Student: The target is a bacterial DUF4926 domain-containing protein: MINQYDVVESLIDIPKENLYIGDKGTVVEDFDDNYCMVEFLQENSSIPKTVDPVPIMHKKNLKVVWKHNIKAIPK

The starting antibody Fv is: VH: EVQLVESGGGLVQPGGSLRLSCAASGFIFSENGMNWVRQAPGKGLEWVGQIRAKPLNSTTHYAESVKGRFTISRDDSKNSLYLQMNSLKTEDTAVYYCARLTTSNKNKESYWGQGTTVTVSS VL: DIVMTQTPLSLSVTPGQPASISCKSSQSLLVNERHNLLNWVLQKPGQSPQRLIYEGSKRSSGVPDRFSGSGSGTDFTLKISRVEAEDVGVYYCMQSLRGYTFGQGTKLEIK

Folding the sequences together gives this model.
């Protein structure tokens, strides 16, 4: 469901990370069926908004807002 | 079969410049972050830097020892990774590896090239 | 910056005997109480490096089950249950939490 490079929206608040419901980020790494590493950036910026620049998020707490289209592996 | 082939190594004087290349095949290059790792003669491995995948805007990060002197770039249309090395020092003498390193993932493997040798000597 | 420290730096083992290599990290590599971002890499003589273990304990494809990784947080161990001649080389631990940092390496030899 959630894969690497998808754009996701947080469904939870994590105030210690400065992360709130509705914040959008890009999946950097896809650990397993349950967890991924997500980069949340400041608006119109390349600067992370969260204390951990790439927090690990449980996928149940994320909603996909844009799917990355993965192409076939070249030969 | 994934292949990574480095080229462009050679002998250069201190203060000089050299550009390394890495030709990639067997995977979708633009969807993968890439790394340079070096190994000085008789020494251990040292990470040089990375360039992230195209979906992460191909952003770069560098080890402190090379920051400001080395520049990593990629050409996704040629499946090629580059390392521009400027202001070279004798301590930059090493075998340079092109590598796809991962933190973790389902079914993703780490791959390393065979390396290319850079010698910085007067 | 994350410093990785390996012990021992050199190891000489009789074939068929076990070997154990320790790696300590200056910062915890455990994220979300679930994922240790620690890898083990082997460089055989005259070859480029290859990954053996990722996430502290997971074997890469094609790695024999005599290799096992354990530990969490700051303390990690690679074990080889029965050393074979093909296992000679230099073993590195590598953190992948903040960029990448290698330990000093442990040279494994057969005596």
């Amino acid at each position: 469901m959630i894969n690497q490079y998808d754009v996701v929206e947080s469904l939870i608040d994590i105030p210690k990370e400065n992360l709130y419901i509705g914040d959008k980020g890009t999946v950097v790494e896809d650990f397993d069926d349950n967890y991924c590493m997500v980069e949340f950036l400041q608006e119109n910026s390349s600067i992370p908004k969260t204390v951990d620049p790439v927090p690990i998020m449980h996928k149940k707490n994320l909603k996909v807002v844009w799917k990355h289209n993965i192409k076939a592996i070249p030969k | 079969e994934v292949q990574l082939v480095e080229s462009g190594g050679g002998l250069v004087q201190p203060g000089g410049s050299l550009r390394l290349s890495c030709a990639a095949s067997g995977f979708i290059f633009s969807e993968n972050g890439m790394n340079w790792v070096r190994q000085a003669p008789g020494k251990g491995l040292e990470w040089v830097g990375q360039i992230r995948a195209k979906p992460l805007n191909s952003t770069t990060h560098y080890a402190e020892s090379v920051k400001g002197r080395f520049t990593i770039s990629r050409d996704d249309s040629k499946n090629s990774l580059y390392l521009q090395m400027n202001s070279l020092k004798t301590e930059d003498t090493a075998v340079y590896y092109c590598a796809r390193l991962t933190t973790s993932n389902k079914n993703k493997e780490s791959y390393w090239g065979q390396g290319t040798t850079v010698t910085v000597s007067s | 910056d994350i410093v990785m420290t390996q012990t021992p730096l050199s190891l000489s083992v009789t074939p068929g005997q076990p070997a154990s290599i320790s790696c300590k990290s200056s910062q915890s590599l455990l994220v979300n109480e679930r994922h240790n971002l620690l890898n083990w890499v082997l460089q055989k003589p005259g070859q480029s490096p290859q990954r053996l273990i990722y996430e502290g304990s997971k074997r890469s494809s094609g790695v024999p089950d005599r290799f096992s990784g354990s530990g969490s947080g700051t303390d990690f161990t690679l074990k080889i249950s029965r050393v074979e001649a093909e296992d000679v080389g230099v073993y590195y631990c590598m953190q992948s939490l903040r960029g990448y940092t290698f330990g000093q390496g442990t040279k494994l030899e057969i005596k």

Where do they meet?

Tutor: Across the target's strands and nearby loops. Heavy A53, P55 and L56 gather around target Y5, heavy R52 pairs with target E39, and CDR-H3 and CDR-L1 flank target F31. Numbering is sequential along each chain, and antibody residues are marked heavy or light. All structures and binding effects here come from computed models of the complex, not from measurements. Each variant is compared with the reference, the best design so far.

Student: Give me a call on heavy S104K: keep, cut, or indifferent?

Tutor: Indifferent; predicted binding is flat. In CDR-H3, lysine retains serine's contact with target F31, adding a salt bridge to target E29 and a hydrogen bond to target D30's backbone. But heavy K106 loses its salt bridge to that aspartate, which may cancel the gain.

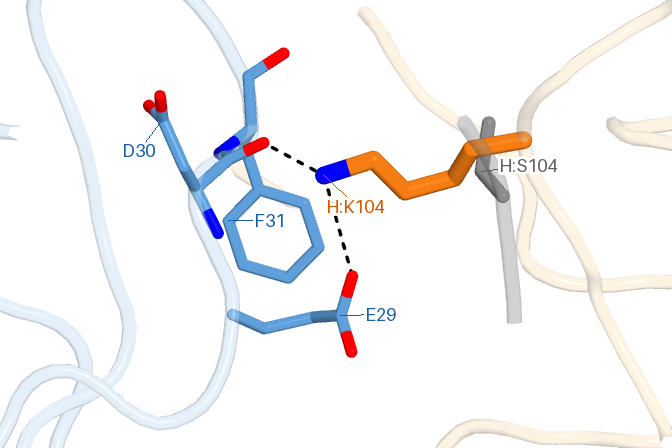
Heavy S104K beside target E29, D30 and F31, with the old binder overlaid on the new pose: old side chain gray, new orange, target residues blue. In every panel, a dashed line is a polar contact in that particular model; the text counts only contacts that most of the models share.

Student: Does heavy I28V compromise recognition of the target?

Tutor: No, predicted recognition is essentially unaffected. This CDR-H1 isoleucine lies against target K71 through P74, while the shorter valine makes no lasting contact. That packing seems to contribute little.

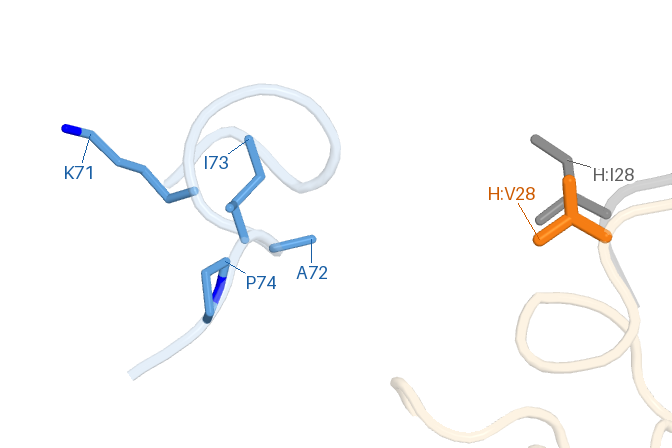
Heavy I28V beside target K71, A72, I73 and P74.

Student: Do heavy A53F, heavy P55T and light R34Y together make the association less stable?

Tutor: Yes, far less stable in the prediction. Heavy A53 and P55 normally touch target Y5, the proline also meets target H68, and light R34 rests on target Y35. The variant cannot be placed reliably. Crowding near target Y5 is plausible, but no single swap can be blamed.

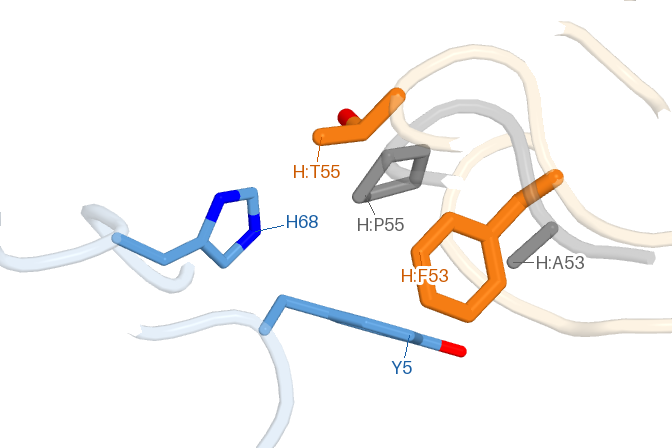
Heavy P55T and A53F overlaid on the reference pose, with target Y5 and H68.

Student: Is heavy L56W likely to make the binder stickier?

Tutor: No, it is predicted to be far less sticky. This CDR-H2 leucine fits against target Y5, T26 and V28. Tryptophan may be too bulky there, though the variant yields no dependable structure to confirm that.

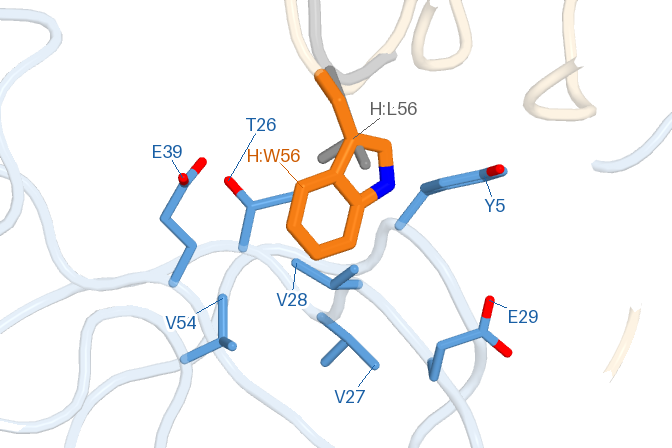
Heavy L56W overlaid on the reference pose, near target Y5, T26 and V28.

Student: What is your call on heavy I28W, heavy L56H and light E55N together?

Tutor: Cut; predicted binding worsens greatly, and the binding geometry becomes uncertain. In the reference, heavy I28 meets the target's tail and light E55 grazes target F31. Putting polar histidine in heavy L56's packing site is a suspect, but this variant doesn't isolate it.

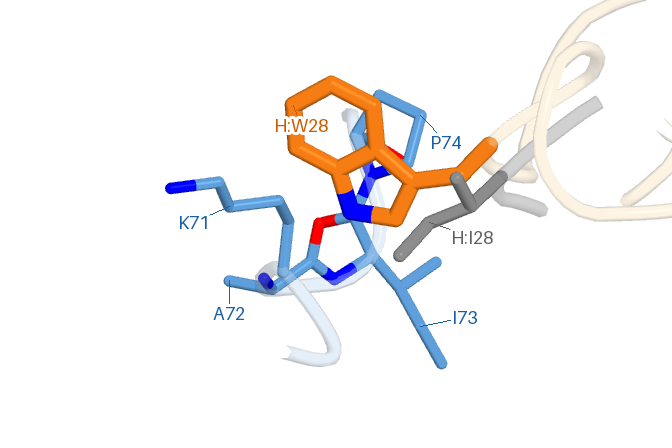
Heavy I28W overlaid on the reference pose, with target K71 through P74.

Student: Does heavy T103R compromise recognition?

Tutor: No, predicted recognition improves, and this becomes the reference. Threonine in CDR-H3 hardly reaches target E29. Arginine forms a salt bridge with it and lies along target F31 and M37, so its length and positive charge probably both help.

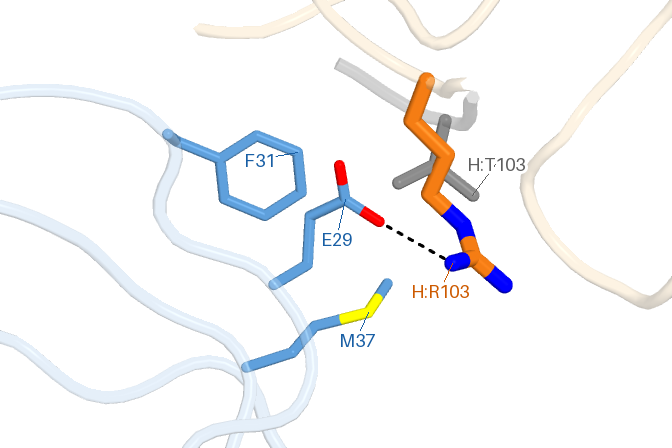
Heavy T103R with target E29, F31 and M37.

Student: Does light V31N make the association less stable?

Tutor: No, the modelled association becomes more stable, and the swap joins heavy T103R in the reference. Valine in CDR-L1 simply touches target I56. Asparagine packs against target P55 and I56 and hydrogen-bonds to the backbone of target V54 and I56. Heavy R103 and S104 also gain backbone hydrogen bonds to target E29, although light R98 loses its salt bridge to target D52. A polar group may suit this exposed backbone better.

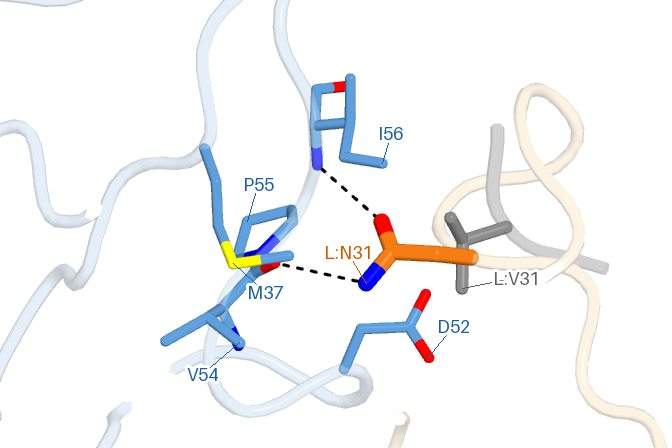
Light V31N near target V54, P55 and I56, with the old binder overlaid on the new pose.

Student: Is heavy R52G likely to make the binder stickier?

Tutor: No, the prediction is far less sticky. Glycine has no side chain to replace the salt bridge from CDR-H2 to target E39, and light H35 also loses contact with target F31. The charge pair appears to be an anchor.

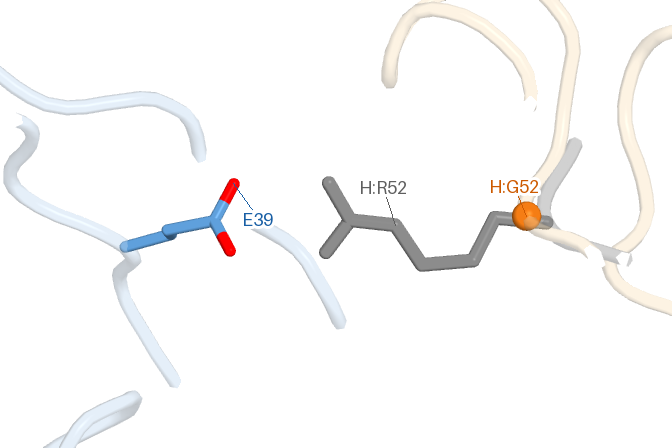
Heavy R52G with target E39.

Student: Keep, cut, or indifferent on heavy S104L?

Tutor: Cut; predicted binding worsens. Leucine still touches target F31, but the backbone hydrogen bonds from heavy 103 and 104 to target E29 disappear, and light L37 slips off target F31. The branched side chain may shift the loop.

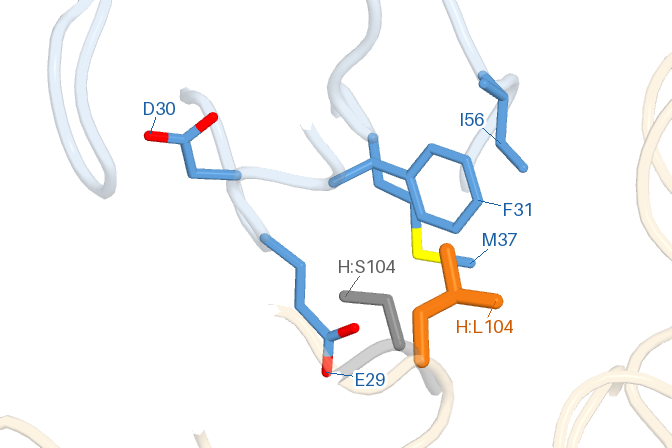
Heavy S104L near target E29, D30 and F31.

Student: Do heavy F27Y, light N31F and light E55R together compromise recognition?

Tutor: Yes, predicted recognition suffers. Heavy 27 stays marginal, and light 55 touches target F31 with either charge. Phenylalanine at light 31 meets target M37 and I56 but gives up asparagine's hydrogen bonds. Target E29 also loses its salt bridge to heavy R103 and its hydrogen bond to heavy S104. Those polar losses may explain the result, without singling out a swap.

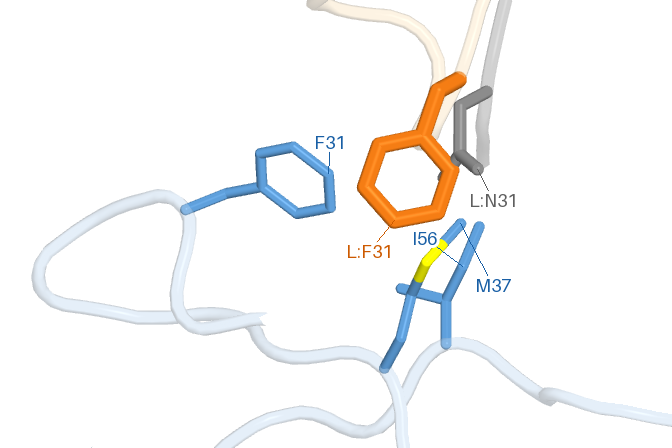
Light N31F with target F31, M37 and I56, the old binder overlaid on the new pose.

Student: Does light N31S make the association less stable?

Tutor: No, computed stability is about the same, so asparagine stays. Serine touches target I56 without the bonds to the target backbone, while light R98 regains its salt bridge to target D52, perhaps compensating.

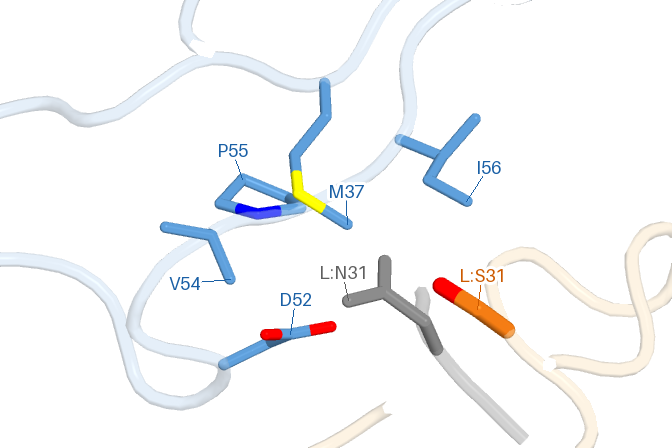
Light N31S near target D52, V54 and I56.

Student: Is heavy I28W alone likely to make the binder stickier?

Tutor: No, little change is expected. Tryptophan retains contact with target I73 and P74 and trades target A72 for I70. With valine also neutral, this position looks tolerant of size.

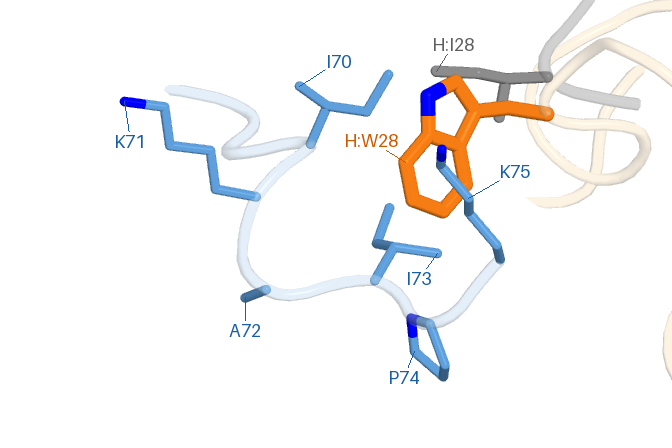
Heavy I28W beside target I70 through K75.

Student: Your call on heavy S104I?

Tutor: Cut; modelled binding weakens. Like leucine, isoleucine keeps contact with target F31 while heavy 103 and 104 lose their backbone bonds to target E29. Lysine is tolerated in the starting design, so the trouble may be branched, hydrophobic bulk rather than size alone.

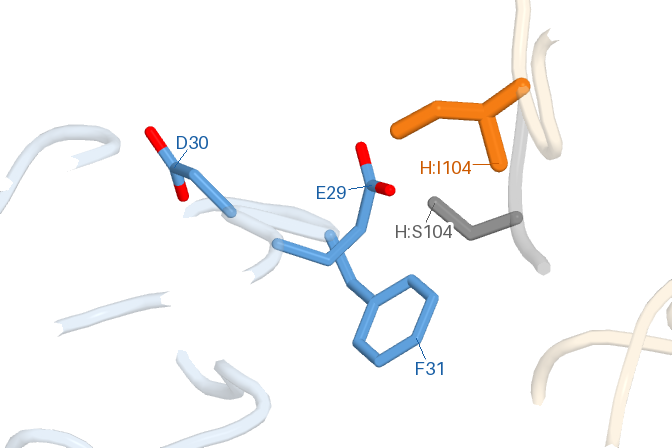
Heavy S104I with target E29, D30 and F31.

Student: Do heavy I28V, heavy A53F and light L97F together compromise recognition?

Tutor: Yes, severely in the prediction, with no trustworthy placement. In the reference, light L97 only brushes target D52, heavy I28 meets the target's tail, and heavy A53 sits against target Y5. Heavy I28V alone is neutral, and both variants containing heavy A53F fare very badly. That casts suspicion on A53F, though it never appears alone.

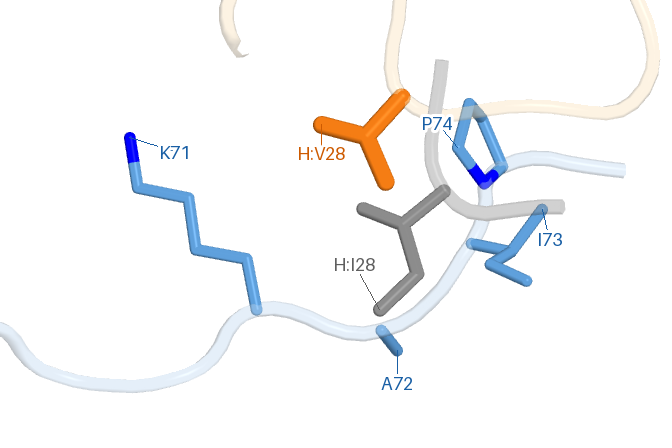
Heavy I28V beside target K71 through P74.

Student: Does light N31T destabilize the association?

Tutor: No, predicted stability hardly moves, and the reference stands. Threonine loses asparagine's hydrogen bonds and only skims target I56, while light N32 loses its bond to that residue's backbone. The contacts don't explain why this costs so little.

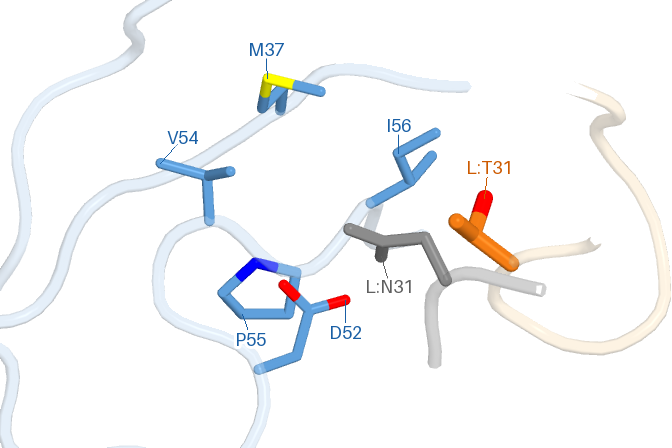
Light N31T near target V54, P55 and I56.

Student: Is light R98K likely to make the binder stickier?

Tutor: No, predicted binding is about unchanged. In this reference, the CDR-L3 arginine only grazes target V51 and P53, so lysine's lack of a lasting contact probably sacrifices little.

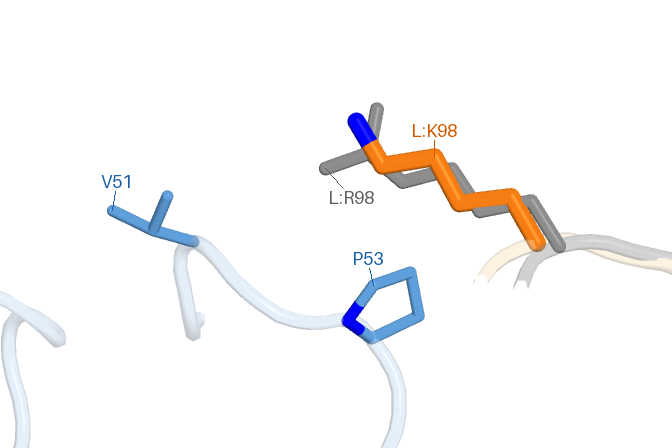
Light R98K with target V51 and P53.

Student: Keep, cut, or indifferent on heavy S58Y, heavy K106W and light H35F together?

Tutor: Keep; predicted binding improves, and all three enter the reference. Heavy 58 makes no steady contact either way. Tryptophan at heavy 106 gives up salt bridges to target D30 and D33, but lies along target D30 through D33 and removes a positive charge near target K59. Light F35 keeps histidine's partners, target F31, Y35 and I56, with a more hydrophobic ring. Light R98 regains its salt bridge to target D52, while heavy P55 leaves target H68. Better packing and less repulsion may help, but the credit belongs to the set.

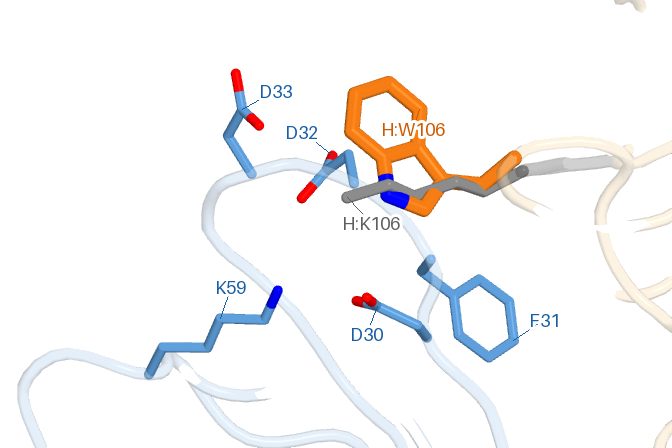
Heavy K106W with target D30 through D33 and K59.

Student: Which design comes out best overall?

Tutor: The one carrying heavy S58Y, T103R and K106W with light V31N and H35F. It is predicted to bind far better than the start, with a confidently modelled interface: VH: EVQLVESGGGLVQPGGSLRLSCAASGFIFSENGMNWVRQAPGKGLEWVGQIRAKPLNYTTHYAESVKGRFTISRDDSKNSLYLQMNSLKTEDTAVYYCARLTRSNWNKESYWGQGTTVTVSS VL: DIVMTQTPLSLSVTPGQPASISCKSSQSLLNNERFNLLNWVLQKPGQSPQRLIYEGSKRSSGVPDRFSGSGSGTDFTLKISRVEAEDVGVYYCMQSLRGYTFGQGTKLEIK

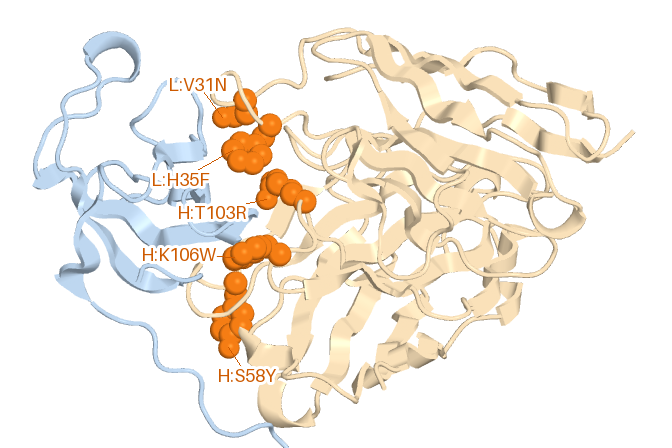
The final complex, target pale blue and binder pale orange, with side chains that differ from the start as orange spheres.

Student: So what does this target want from a binder?

Tutor: The predictions favor arginines at heavy 52 and 103, paired with target E39 and E29, and serine at heavy 104, where the loop's backbone bonds to target E29. They favor a small polar residue at light 31, beside target I56, and compact nonpolar residues, heavy A53 and L56, against target Y5. Aromatics at heavy 106 and light 35, around target F31, are favored as a set with heavy Y58. Heavy 28 and light 98 tolerate the swaps tried. Avoid removing heavy R52's side chain, putting leucine or isoleucine at heavy 104, or placing large rings at heavy 56 and, less certainly, heavy 53.